Biochemist: The target is a DUF718 domain-containing protein from Gammaproteobacteria, possibly a single domain of it: MPHMNIVKFHVNPDNIDNFLDAFKNATLNQGQISAKLVQIAENKFCSIGLWESQSAMDEAMDDMISFLDTIRHMLITISEELGVTDPASGPVLIEHN

The starting binder is a nanobody: EVQLVESGGGTVQPGGSLRLSCEVSGTISSISSNGWDRQAPGKQRELVATIGSKGNIYYADSVKGRFAISRDKDKNTVYLEMNNLKPEDTAVYYCDVLIYTNIFGVGRISWGQGTQVTVSS

Where do they meet?

Structural biologist: On the target's helical stretch from M61 to H73 and its loop and strand from E80 to P87. Binder S53 and Y100 hydrogen-bond to target D69, binder D96 pairs with target R72, and CDR3 runs along the loop. Numbering is sequential along each chain. All structures and outcomes here are computed predictions, and real binding may differ.

Biochemist: What do Y100D and R108S do in CDR3?

Structural biologist: They are predicted to impair binding severely, leaving no reliable pose. Binder R108 only grazes the target, but Y100 rests on target I65 and L68. Aspartate probably suits neither those nonpolar residues nor the acidic D69 nearby.

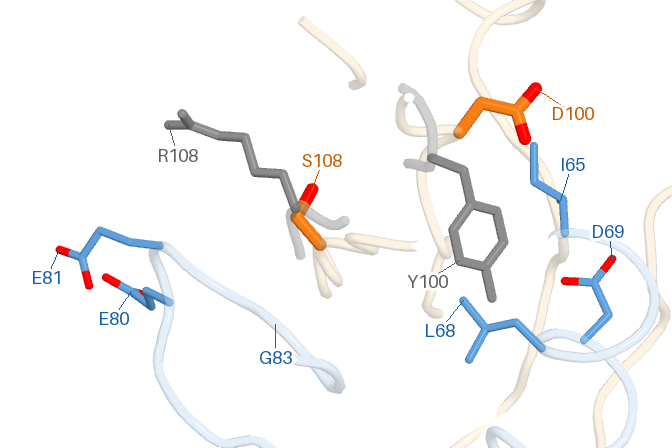
Y100D and R108S near target I65, L68, D69 and E81, with old side chains gray, new ones orange and target residues blue. Throughout, dashed lines are the polar contacts of just the one model drawn; the description keeps to bonds found in a majority of the models.

Biochemist: And D96T, Y100W and G105I, all in CDR3?

Structural biologist: A large predicted loss of binding, again without a dependable pose. Threonine cannot keep the salt bridge to target R72, and tryptophan may not fit the tyrosine's place, but the three effects cannot be separated.

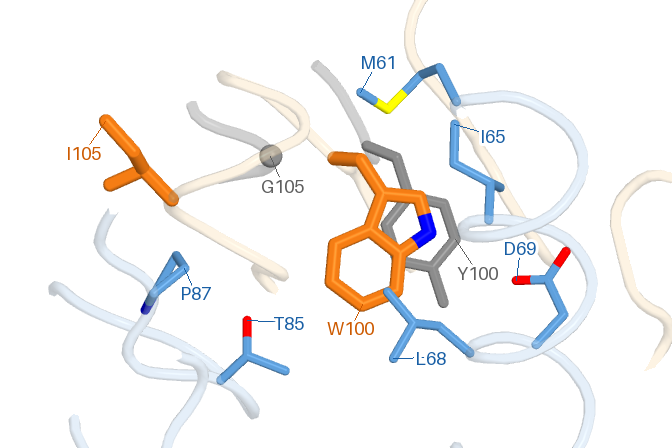
Y100W and G105I near target M61, I65, L68 and P87.

Biochemist: What about G105L with R108F?

Structural biologist: This step is predicted to improve binding and becomes the incumbent. Both positions hardly touch the target beforehand. Now binder L105 packs against target M64 and P87, with a backbone hydrogen bond to T85, while F108 leans on target E81. The added nonpolar packing plausibly outweighs lost hydrogen bonds, including binder Y100's to target D69.

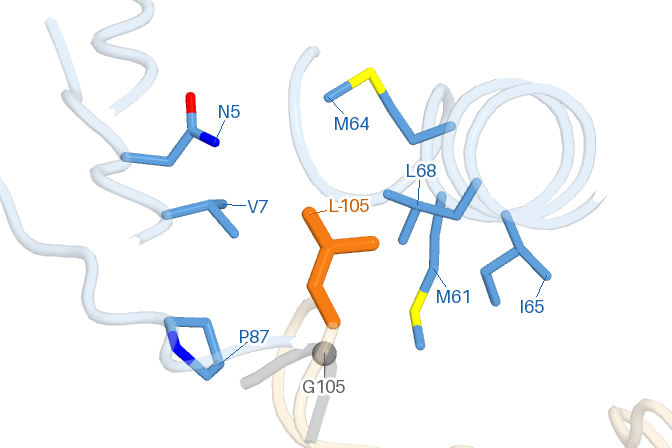
G105L among target V7, M61, M64, I65, L68 and P87.

Biochemist: Suppose CDR3 then takes T101S and F108K.

Structural biologist: Binding is predicted to weaken. Binder 101 has little contact either way. K108 still lies against target E81 and hydrogen-bonds to its backbone, but forms no salt bridge. Binder I31 and F104 lose packing, which may contribute.

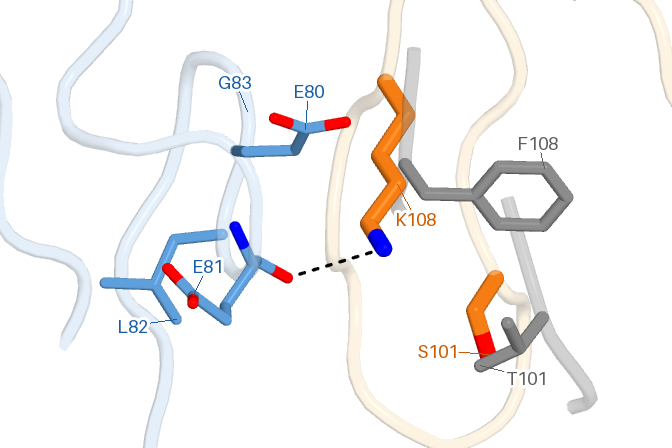
F108K and T101S, with target E80, E81, L82 and G83.

Biochemist: How about S53Y in CDR2, with Y100I?

Structural biologist: The pair is predicted to impair binding badly, and no trustworthy pose emerges. Serine's side-chain hydrogen bond to target D69 is given up, and isoleucine may fail to reproduce the ring's fit against target I65 and L68.

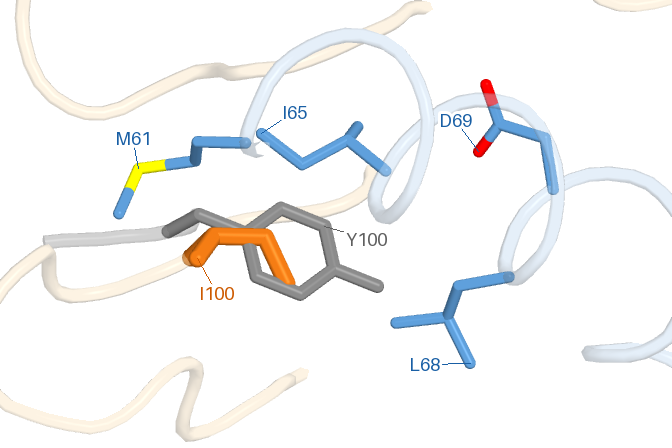
Y100I near target M61, I65, L68 and D69.

Biochemist: And S53I with K54F, both in CDR2?

Structural biologist: Predicted binding falls sharply. Both new side chains pack on target I65, but binder 53 loses its side-chain bond to target D69, and 54 its salt bridge to target D63. Nonpolar groups seem poor partners for this acidic stretch.

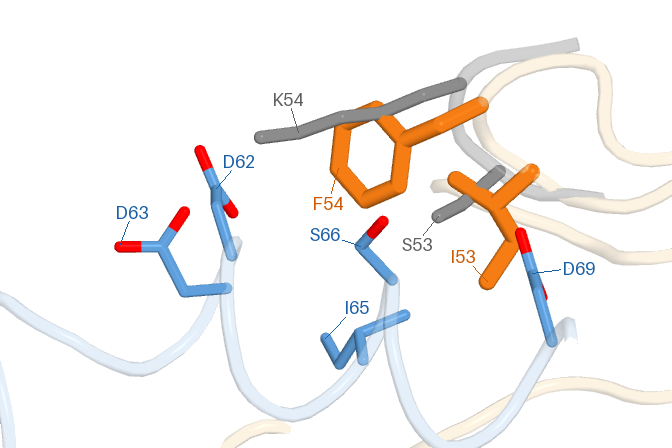
K54F and S53I beside target D62, D63, I65, S66 and D69.

Biochemist: What happens with G35S in CDR1 and Y100H?

Structural biologist: They are predicted to impair binding greatly, with no credible pose. Binder G35 only brushes target R72, and the smaller, more polar histidine may cover target I65 and L68 poorly. Y100 is the common thread in these lost poses, though it never changes alone.

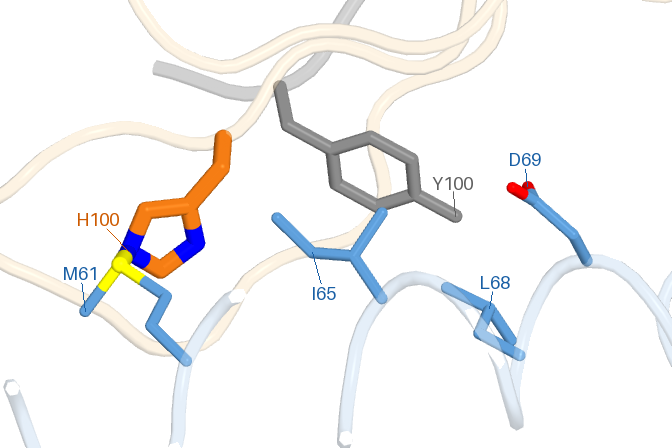
Y100H near target M61, I65, L68 and D69.

Biochemist: Take S53R, K54R and N56D in CDR2.

Structural biologist: Together they are predicted to impair binding. Binder R53 trades serine's side-chain hydrogen bond for a salt bridge to target D62, R54 pairs with target D62 and D63, and D56 meets target T70. Binder I31 and F104 lose packing, but the contacts offer no clear explanation.

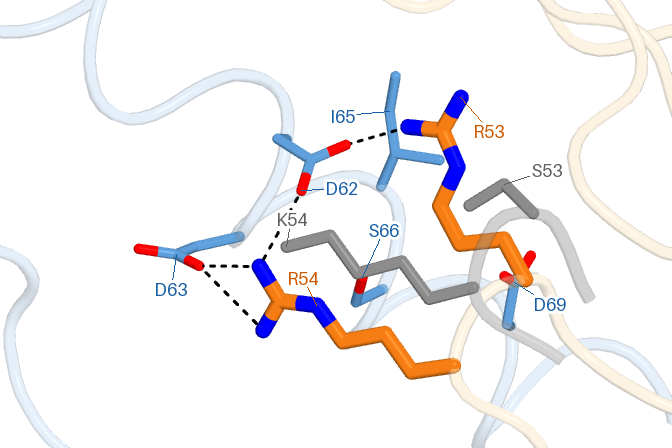
K54R and S53R beside target D62, D63, I65, S66 and D69.

Biochemist: And K54R with I103N and V106R in CDR3?

Structural biologist: These are predicted to improve binding, and all three carry forward. Binder R54 keeps the salt bridge to target D63, and N103 makes no lasting contact. Where valine packs only on target P87, R106 adds a salt bridge to target D86 and a hydrogen bond to the L82 backbone. That is a likely contributor, though not isolated.

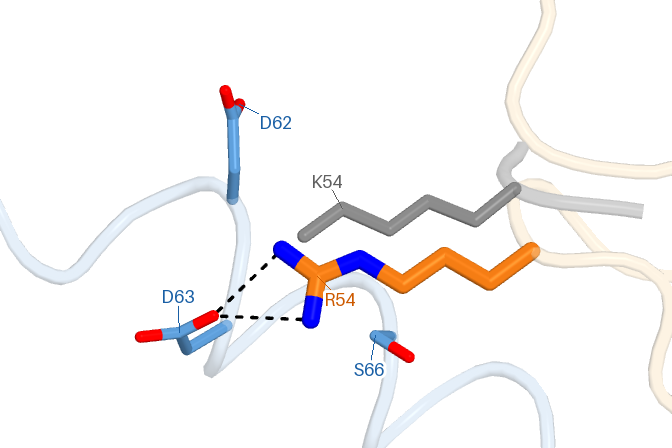
K54R beside target D62, D63 and S66.

Biochemist: What does S53R do alongside F104T in CDR3?

Structural biologist: Binding is predicted to improve, giving a new incumbent. Binder R53 pairs with target D62, lies across I65 and retains the backbone hydrogen bond to D69. Binder 104 is marginal before and after, while L105 now reaches target V7. So arginines at 53 and 54 can coexist in a favorable design, despite the earlier setback.

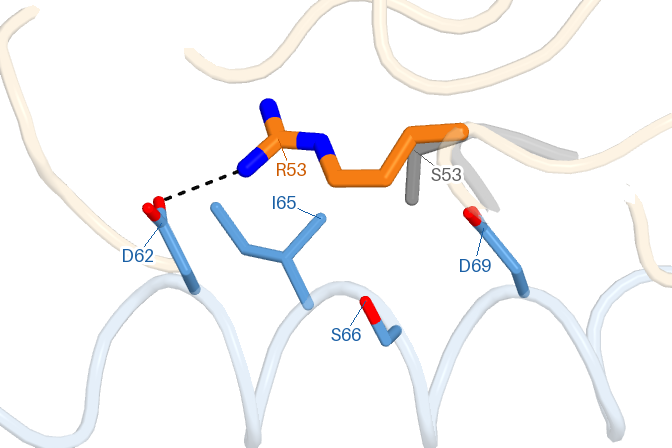
S53R beside target D62, I65, S66 and D69.

Biochemist: How do N34Y in CDR1 and N56D fare?

Structural biologist: Predicted binding is essentially unchanged, so the incumbent stays. Binder 34 still just skims target R72. D56 gains packing on target T70, perhaps offset by binder R53 slipping from target I65 and D69.

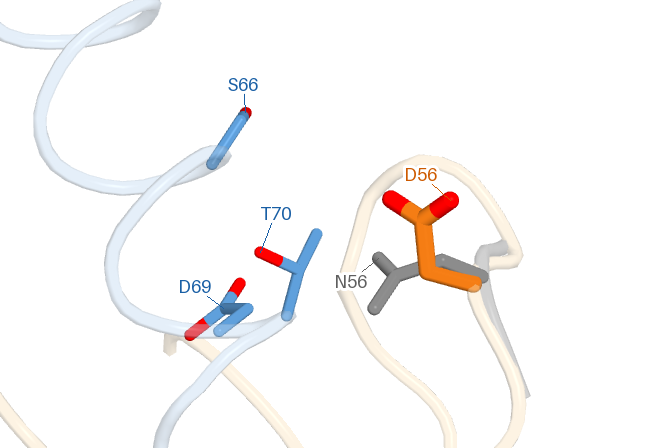
N56D near target S66, D69 and T70.

Biochemist: And S33Y in CDR1 with R106H?

Structural biologist: This step is predicted to impair binding heavily. Histidine loses arginine's links to target D86 and L82. Binder Y33 still hydrogen-bonds to target R72, but T50, D96 and L98 all lose hold of that residue, suggesting that the ring crowds them out.

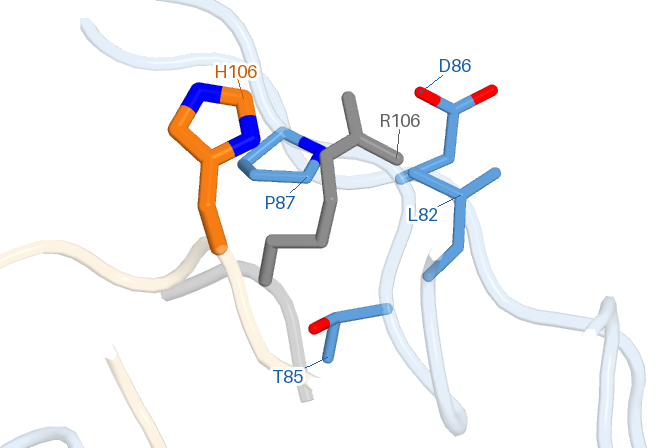
R106H near target L82, T85, D86 and P87.

Biochemist: What of I28T and S30G in CDR1?

Structural biologist: They are predicted to leave binding about the same, and neither is kept. That fits positions with no persistent target contact before or after, although binder L105 loses its packing on target I65.

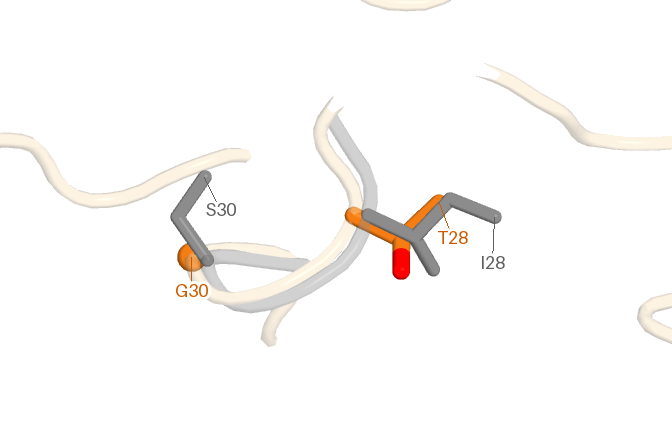
I28T and S30G, with no target residue close enough to draw.

Biochemist: Consider N103G with R106V.

Structural biologist: Predicted binding drops steeply. Binder 103 stays peripheral, while valine at 106 keeps only the packing on target P87, forfeiting the bonds to D86 and L82. This again suggests that arginine's reach and charge matter, though glycine might also loosen the loop.

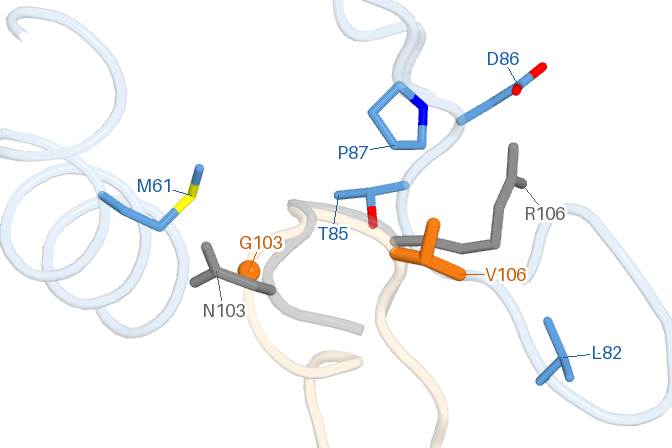
R106V and N103G near target M61, L82, T85, D86 and P87.

Biochemist: And R54N with Y58Q in CDR2?

Structural biologist: They are predicted to impair binding markedly. Short, neutral N54 gives up the salt bridge to target D63 and the hydrogen bond to S66. Binder Q58 leaves target H73 for the backbone of S66, and contacts change elsewhere, suggesting a shifted pose.

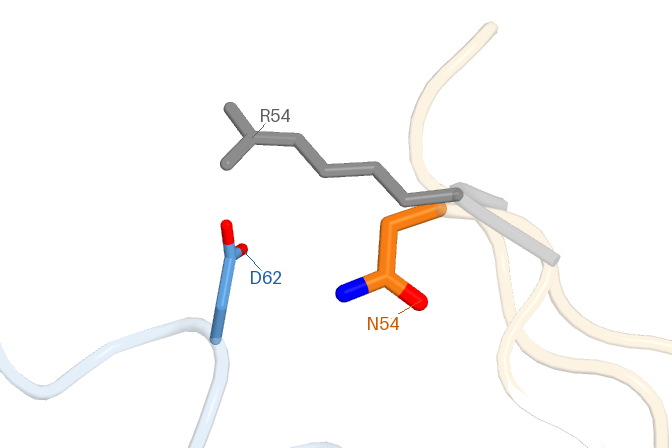
R54N near target D62, with the old binder laid onto the new pose.

Biochemist: What about Y58F with L98F in CDR3?

Structural biologist: The pair is predicted to impair binding substantially. Binder F98 stays on target R72 and adds V84, but F58 leaves target H73, and binder R53 loses target I65 and D69. The missing hydroxyl or the added bulk could be responsible.

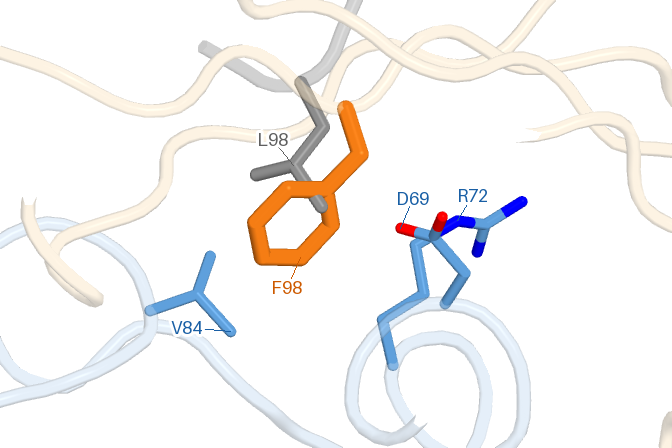
L98F beside target D69, R72 and V84.

Biochemist: Which design comes out best overall?

Structural biologist: The one carrying S53R, K54R, I103N, F104T, G105L, V106R and R108F. It is predicted to bind far better than the start, with a confidently modelled interface: EVQLVESGGGTVQPGGSLRLSCEVSGTISSISSNGWDRQAPGKQRELVATIGRRGNIYYADSVKGRFAISRDKDKNTVYLEMNNLKPEDTAVYYCDVLIYTNNTLRGFISWGQGTQVTVSS

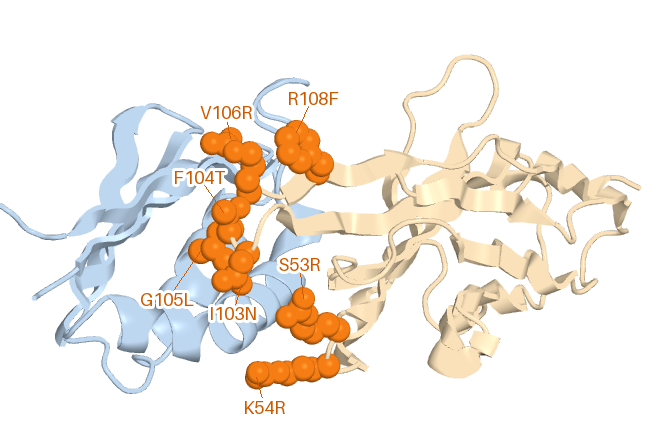
The final complex, with target pale blue, binder pale orange and side chains that differ from the start as orange spheres.

Biochemist: So what does this target want from a binder?

Structural biologist: The predictions favor a nonpolar center flanked by long, positive side chains. Binder Y100 covers target I65 and L68, and L105 nestles among target V7, M61, M64 and P87. Binder arginines at 53, 54 and 106 pair with target D62, D63 and D86, respectively. Binder S33, T50, D96 and L98 surround target R72, Y58 rests on target H73, and F108 lies along the target's E81 to G83.

Substitutions always come in groups, so single positions remain uncertain. Still, the predictions argue against replacing binder Y100, removing the positive charge at 54 or 106, disturbing Y58, or adding bulk at 33 or 98 beside target R72.